Q: What chemical problem does this site pose for a binder?

A: The target is the cation efflux protein cytoplasmic domain-containing protein from an unclassified Salinibacterium, possibly just one domain of it. The site is mostly a face of beta strands, where greasy side chains lie among charged ones. A binder has to cover the former without stranding the latter away from water. Nothing here has been made or tested: all structures and binding effects are predictions.

Q: We have the target and a helical minibinder of 77 residues.

Target: MSTNGGDTASSVSKAESDAIRDAINAHPRVQSLVDLRVVRLASDELLVGASIAFPAQDRLAEIAETIEELKAAIREVAPTASGIYLEPDVYRRPDEANPPTDVYFIRGVD

Starting binder: DDEIYKIYRRLKELLNEEMTEDALIVFRFAFNYLIDLLEAALEEGDEDPDEIYKMIKEAYRLRRKADRMLERIRARN

Co-folded model of the target and the binder:
Amino acid sequence: MSTNGGDTASSVSKAESDAIRDAINAHPRVQSLVDLRVVRLASDELLVGASIAFPAQDRLAEIAETIEELKAAIREVAPTASGIYLEPDVYRRPDEANPPTDVYFIRGVD
Amino acid sequence: DDEIYKIYRRLKELLNEEMTEDALIVFRFAFNYLIDLLEAALEEGDEDPDEIYKMIKEAYRLRRKADRMLERIRARN
């Protein structure tokens, strides 16, 4: 009777995107969800891409661990998600004396 | 590894058509992830490094293609 009448980006239902958003925001180590995009493929599978801010004091290993936990949480609420691509948002760091070398350093962890 | 090749092949196929802005942004996340996996594989030394370098180069090229498509969409607004 009731339908998912909300807007969907790229043929993704509001319920699907909300479930993924809620799963990410529920993690205690996620400071904020900067950007979330969910796309449905022709195969009916989902691709999930997100930029996530972590607490400034988190080390690379802690961020990597949180990312793996987030992937698992997303798979629980969106079992058709065949690709989950989470990127830490390094622009949140206010250290203006450092160049964006931290971005490349984080990229080399996984 | 099998996951790396699977991701690479899937993304390459999907980027063959004009895509929505959201899809292109997801592809950027996916190519960054793929590059990270390839760099980790290179550091491990378990794979042929020439093949890994080739895949990294192709991943960057595909990401640049996605960026150009995204610029084109945004310029029309």

The starting binder is the baseline until a round beats it. Where is its V26Q variant predicted to land?

A: Far below the baseline. Binder Val26, on the second helix, nestles against the target's Arg37, Val39, Leu47 and Gly49. With glutamine, no reliable pose emerges. A longer side chain with a polar amide probably suits this largely nonpolar spot poorly.

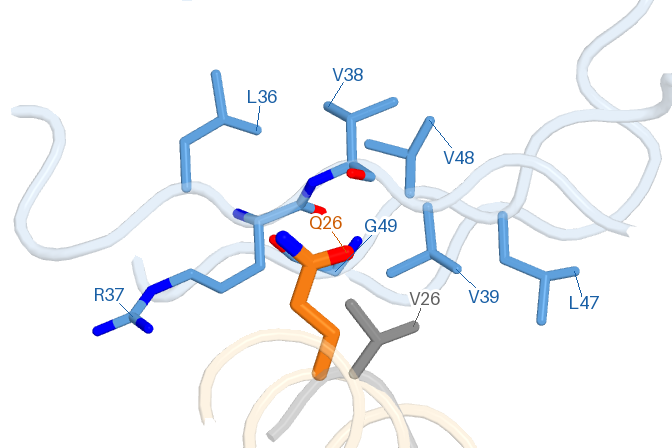
V26Q near target Arg37, Val39, Leu47 and Gly49, with the old side chain gray, the new one orange and target residues blue. Dashes in these pictures mark polar contacts in a single prediction; the description keeps to bonds found in a majority of the models.

Q: Does I25L+V26W+A40N+Y60Q loosen the predicted hold?

A: Yes, greatly, and the binder's placement becomes uncertain. Its Ile25 rests on target Arg37, while its Ala40 and Tyr60 have no lasting target contact. Tryptophan may be too bulky for the space Val26 fills, but the four edits share the blame.

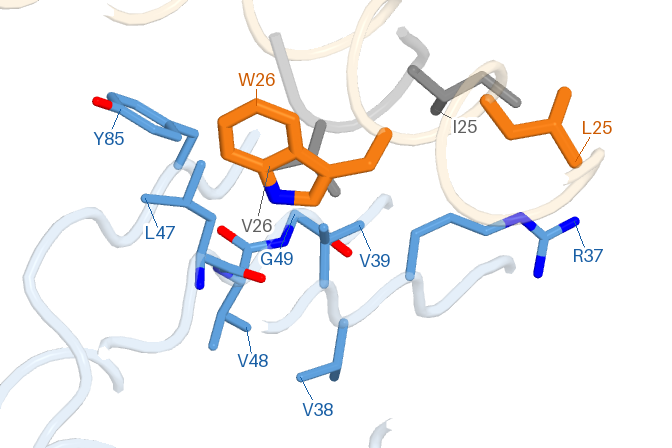
V26W and I25L beside target Arg37, Val39, Leu47 and Gly49.

Q: Where does D22E+I25F stand in predicted binding?

A: Behind the baseline, without a dependable pose. Both binder positions meet target Arg37, Asp22 through a salt bridge and Ile25 through packing. Glutamate keeps the charge but adds length, and phenylalanine adds bulk, so either could disturb the fit around the arginine.

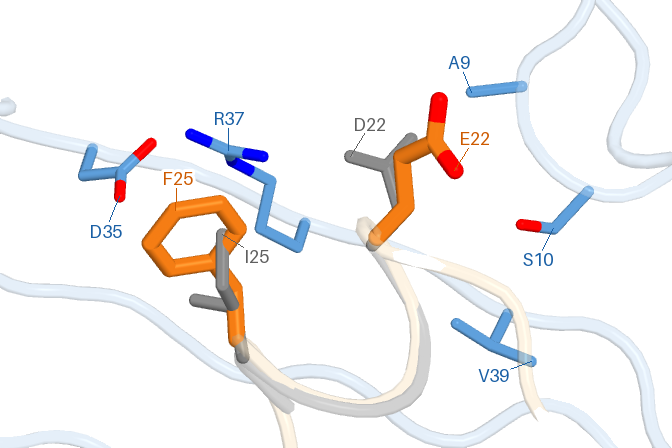
D22E and I25F near target Arg37, laid onto the earlier pose.

Q: Does F27L+N32E+Y33W+L37A improve predicted binding?

A: No, it worsens it, and the docking is unresolved. In the baseline, binder Asn32 hydrogen-bonds to target Glu87 and Tyr33 leans on target Tyr85. Binder Phe27 only grazes target Leu47, and Leu37 makes no regular contact. A glutamate facing Glu87 could be repelled, though that edit is not isolated.

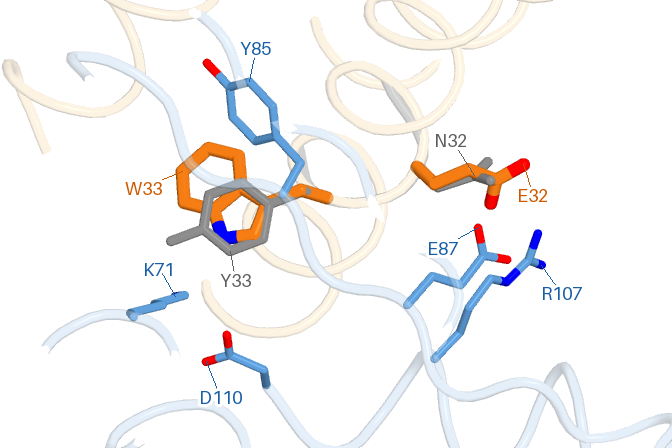
Y33W and N32E near target Tyr85 and Glu87, laid onto the earlier pose.

Q: Is D22V+A23E an improvement in the model?

A: No, a large regression, with no trustworthy pose. Valine cannot replace binder Asp22's salt bridge to target Arg37, and glutamate brings a charge to where binder Ala23 touches the target's nonpolar Val39. Both are plausible costs.

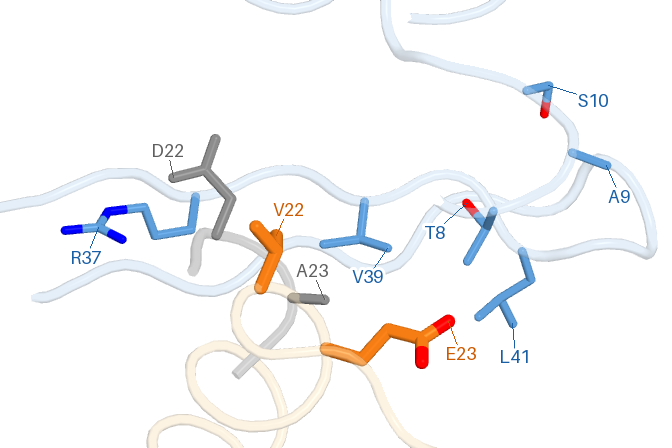
D22V and A23E beside target Arg37 and Val39.

Q: Predict the consequence of A23F+A30Y+N32S+D36E for target engagement.

A: Probably weaker engagement, with the binding geometry in doubt. Binder Ala23 and Ala30 sit against target Val39 and Tyr85, respectively, where aromatic rings may not fit. Serine may fall short of Asn32's partner, target Glu87. Binder Asp36 has no steady partner in this baseline.

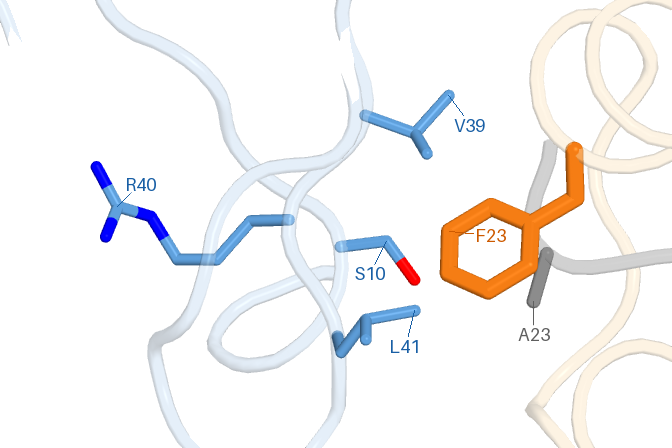
A23F near target Val39, Arg40 and Leu41.

Q: Where is V26Q+F29L expected to land?

A: Far below the baseline, with no settled pose. Binder Phe29 lies across the target's Gly49, Ala50, Ser51 and Glu87, whose small side chains in the first three leave a shallow surface suited to a ring. V26Q alone already loses heavily, so leucine's own effect is unknown.

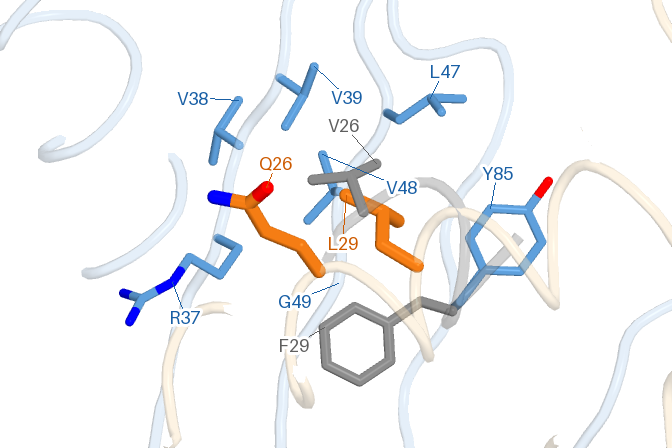
F29L and V26Q near target Val39, Leu47 and Gly49.

Q: Does D22E+V26A+N32E+A40D reduce the modelled hold?

A: Yes, sharply, and no convincing complex forms. Alanine would underfill binder Val26's niche, while the glutamates alter the links to target Arg37 and Glu87. Binder position 40 is outside the interface. Any of these edits could contribute.

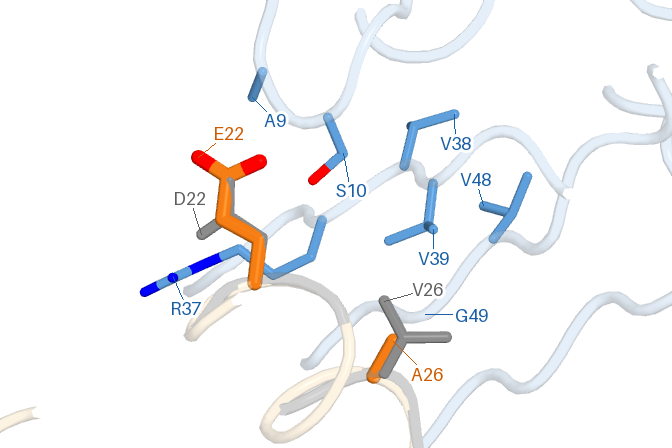
V26A and D22E near target Arg37, Val39 and Gly49, laid onto the earlier pose.

Q: How does V26W+F29R stand in predicted binding?

A: Far behind the baseline, with an unreliable pose. Both binder residues covering target Gly49 change, one to a large ring and the other to a flexible charged chain. Any attraction between the new arginine and target Glu87 is apparently not enough.

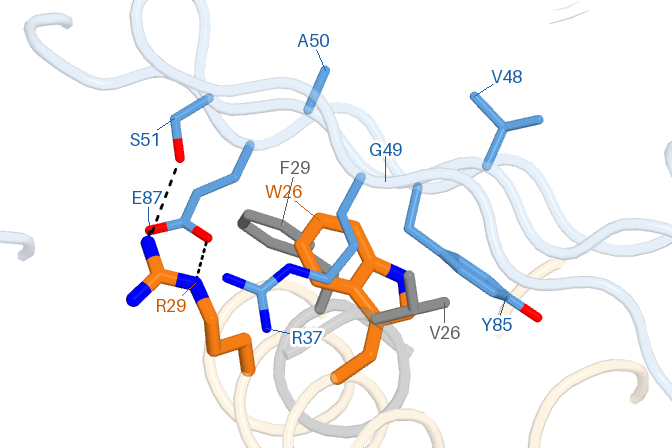
V26W and F29R near target Gly49, Ser51 and Glu87.

Q: Does E18Y+Y33V improve predicted binding?

A: Yes, greatly, and it becomes the baseline. In a binder loop, Glu18 has no steady contact, whereas Tyr18 packs against target Leu41 and hydrogen-bonds to the backbone of target Ala42. Binder Val33 still meets target Tyr85. The pose shifts, and binder Val26 leaves target Val39. The new loop anchor is an appealing explanation, but the smaller residue at 33 may help too.

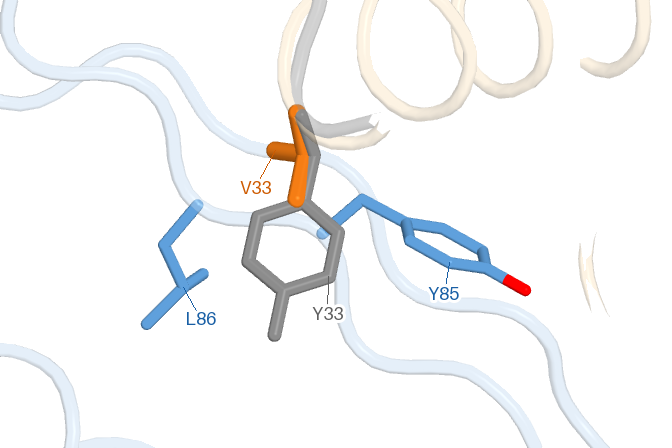
Y33V beside target Tyr85 and Leu86, with the old binder laid onto the new pose.

Q: Is F29Y a predicted improvement?

A: Yes, and it is carried forward. Binder Tyr29 keeps the ring's contacts with target Gly49, Ala50, Ser51 and Glu87, and now also touches and hydrogen-bonds to target Asp35. The edit adds only a hydroxyl, so the gain probably comes from reaching a polar partner while preserving the packing.

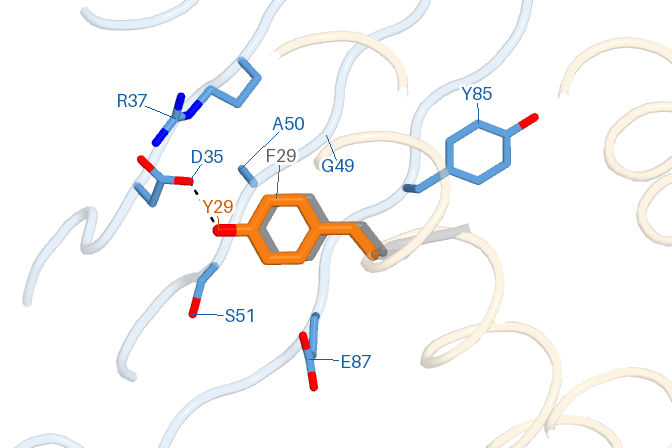
F29Y among target Asp35, Gly49, Ala50, Ser51 and Glu87.

Q: What is the predicted consequence of R10V+I25V?

A: Probably stronger engagement, making this the new baseline. On the binder's first helix, Arg10 gives up a salt bridge to target Glu45 and a hydrogen bond to Ser82, and Val10 instead contacts target Leu47 and Tyr85. Binder Val25 stays on target Arg37.

As the pose moves, binder Lys6 bonds to target Ser82's backbone, Ile7 reaches target Tyr85 and Leu14 reaches target Leu47. Binder Leu11, Ala23 and Val26 lose target Tyr85, Val39 and Gly49, respectively. Nonpolar burial may outweigh the lost salt bridge, though neither edit is isolated.

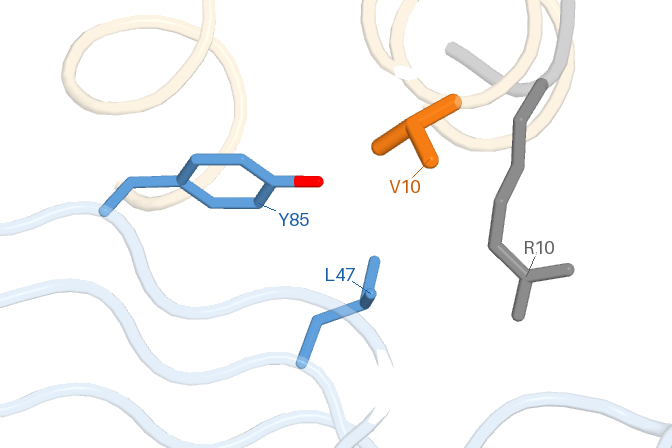
R10V beside target Leu47 and Tyr85, with the old binder laid onto the new pose.

Q: Where does A59T land in the predictions?

A: Below the baseline. Position 59, on the binder's third helix, has no steady target contact either way. Yet the pose changes: binder Val10 and Leu14 leave target Leu47, and Tyr18 leaves target Ala9, while contacts form with target Leu41, Val39 and Gly49. Threonine may disturb the binder's own helix packing; the contacts alone don't establish a cause.

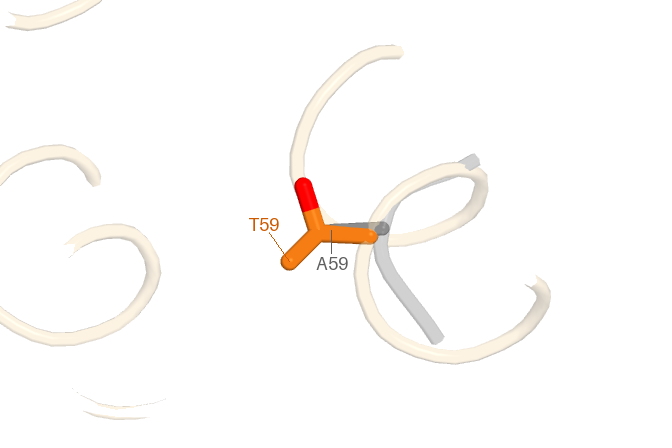
A59T, with no target residue close enough to be drawn.

Q: Does D36A+L37M weaken the predicted hold?

A: Yes. In this baseline, binder Asp36 forms a salt bridge with target Arg107, which alanine cannot make. Binder position 37 stays out of contact. The pose shifts, again pulling binder Val10 and Leu14 off target Leu47, despite new contacts with target Val39, Gly49 and Glu87. Either the lost bridge or an indirect effect of methionine could be responsible.

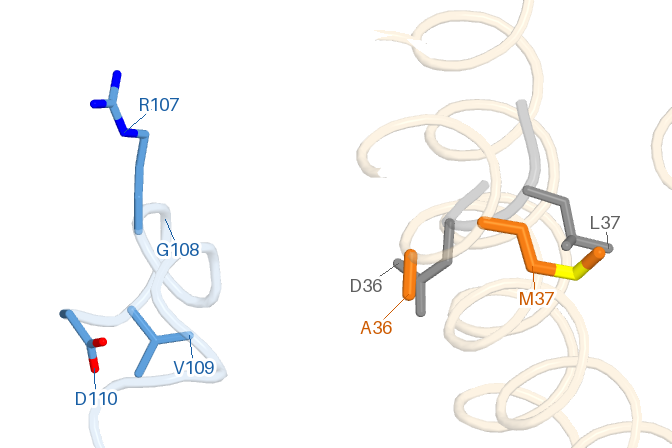
D36A and L37M near target Arg107 and Asp110.

Q: Where does K6L+Y18M+A30L+N32E stand in modelled binding?

A: Far behind the baseline. Three binder hydrogen bonds vanish: Lys6 to target Ser82's backbone, Tyr18 to target Ala42's backbone and Asn32 to target Glu87. Binder Met18 merely brushes target Val39, Arg40 and Leu41. Binder Leu30 still meets target Tyr85, but Ile7 loses it in the shifted pose. A new bond from binder Glu13 to target Ala42's backbone seems too little compensation.

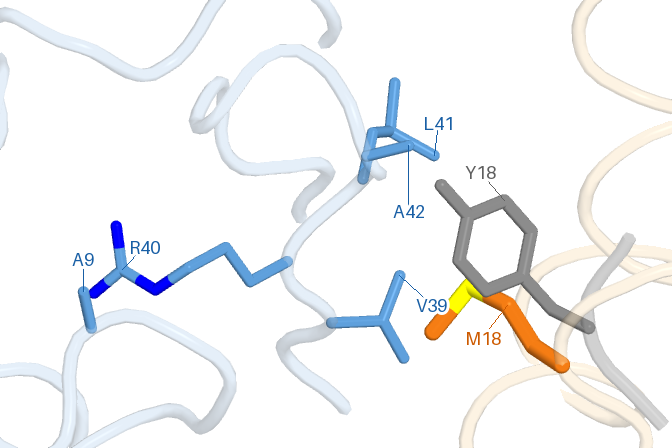
Y18M near target Val39, Arg40, Leu41 and Ala42.

Q: Does V10Y+L37M improve predicted binding?

A: No, it makes it worse. Binder Tyr10 hydrogen-bonds to target Ser82 but lacks valine's packing on target Leu47 and Tyr85, and binder Met37 has no steady contact. The pose moves, trading several contacts and breaking binder Lys6's bond to target Ser82. Lost packing may matter, but L37M is also common to this round and an earlier loss.

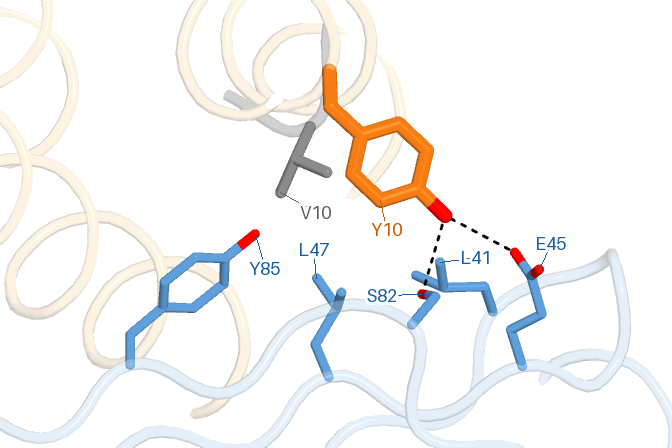
V10Y near target Leu47, Ser82 and Tyr85.

Q: Is V10Y+M19H+A30G+D36A an improvement in the predictions?

A: Yes, and it becomes the baseline. Here binder Tyr10 both hydrogen-bonds to target Ser82 and packs against it and Leu47. Binder Gly30 scarcely reaches target Tyr85, Ala36 loses target Arg107, and His19, like the methionine it replaces, has no steady contact. In the shifted pose, binder Leu11, Leu14 and Ala23 gain target Tyr85, Leu41 and Val39, respectively, while Lys6, Ile7 and Tyr18 each lose a contact.

V10Y and D36A both lose when paired with L37M, so methionine may be the liability there. Alternatively, glycine or histidine may allow a better fit here. These rounds cannot separate the explanations.

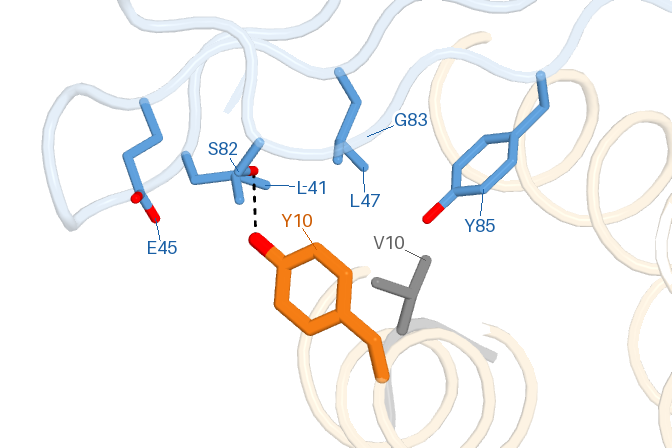
V10Y near target Leu47, Ser82, Gly83 and Tyr85.

Q: Which design is best overall?

A: That one, which carries R10Y+E18Y+M19H+I25V+F29Y+A30G+Y33V+D36A relative to the start. It is predicted to bind far better, with a confidently modelled interface.

Final binder: DDEIYKIYRYLKELLNEYHTEDALVVFRYGFNVLIALLEAALEEGDEDPDEIYKMIKEAYRLRRKADRMLERIRARN

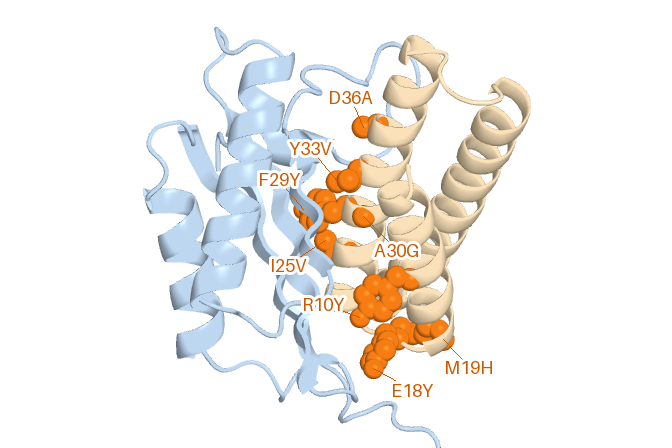
The whole final complex, with the target pale blue, the binder pale orange and side chains that differ from the start as orange spheres.

Q: What does this target want from a binder?

A: The predictions favor a compact nonpolar center with polar partners around it. Binder position 26 suits valine, against target Arg37, Leu47, Gly49 and Tyr85. Position 29 suits tyrosine, covering target Gly49 and reaching Asp35. With less certainty, since they change alongside other edits, tyrosines at 18 and 10 combine packing with hydrogen bonds to the target's Ala42 backbone and Ser82.

Binder Leu11, Leu14, Ala23, Val25, Phe27 and Val33 supply the surrounding nonpolar contact. Binder Asp22 pairs with target Arg37, and the neutral Asn32 with target Glu87. Binder Arg74 lies near target Arg37, a possible repulsion that no round examines.

The predictions disfavor glutamine at binder position 26 and threonine at 59. From combined edits only, they also caution against tryptophan or alanine at 26, bulk or charge at 23, replacing Asp22, glutamate at 32 and methionine at 37.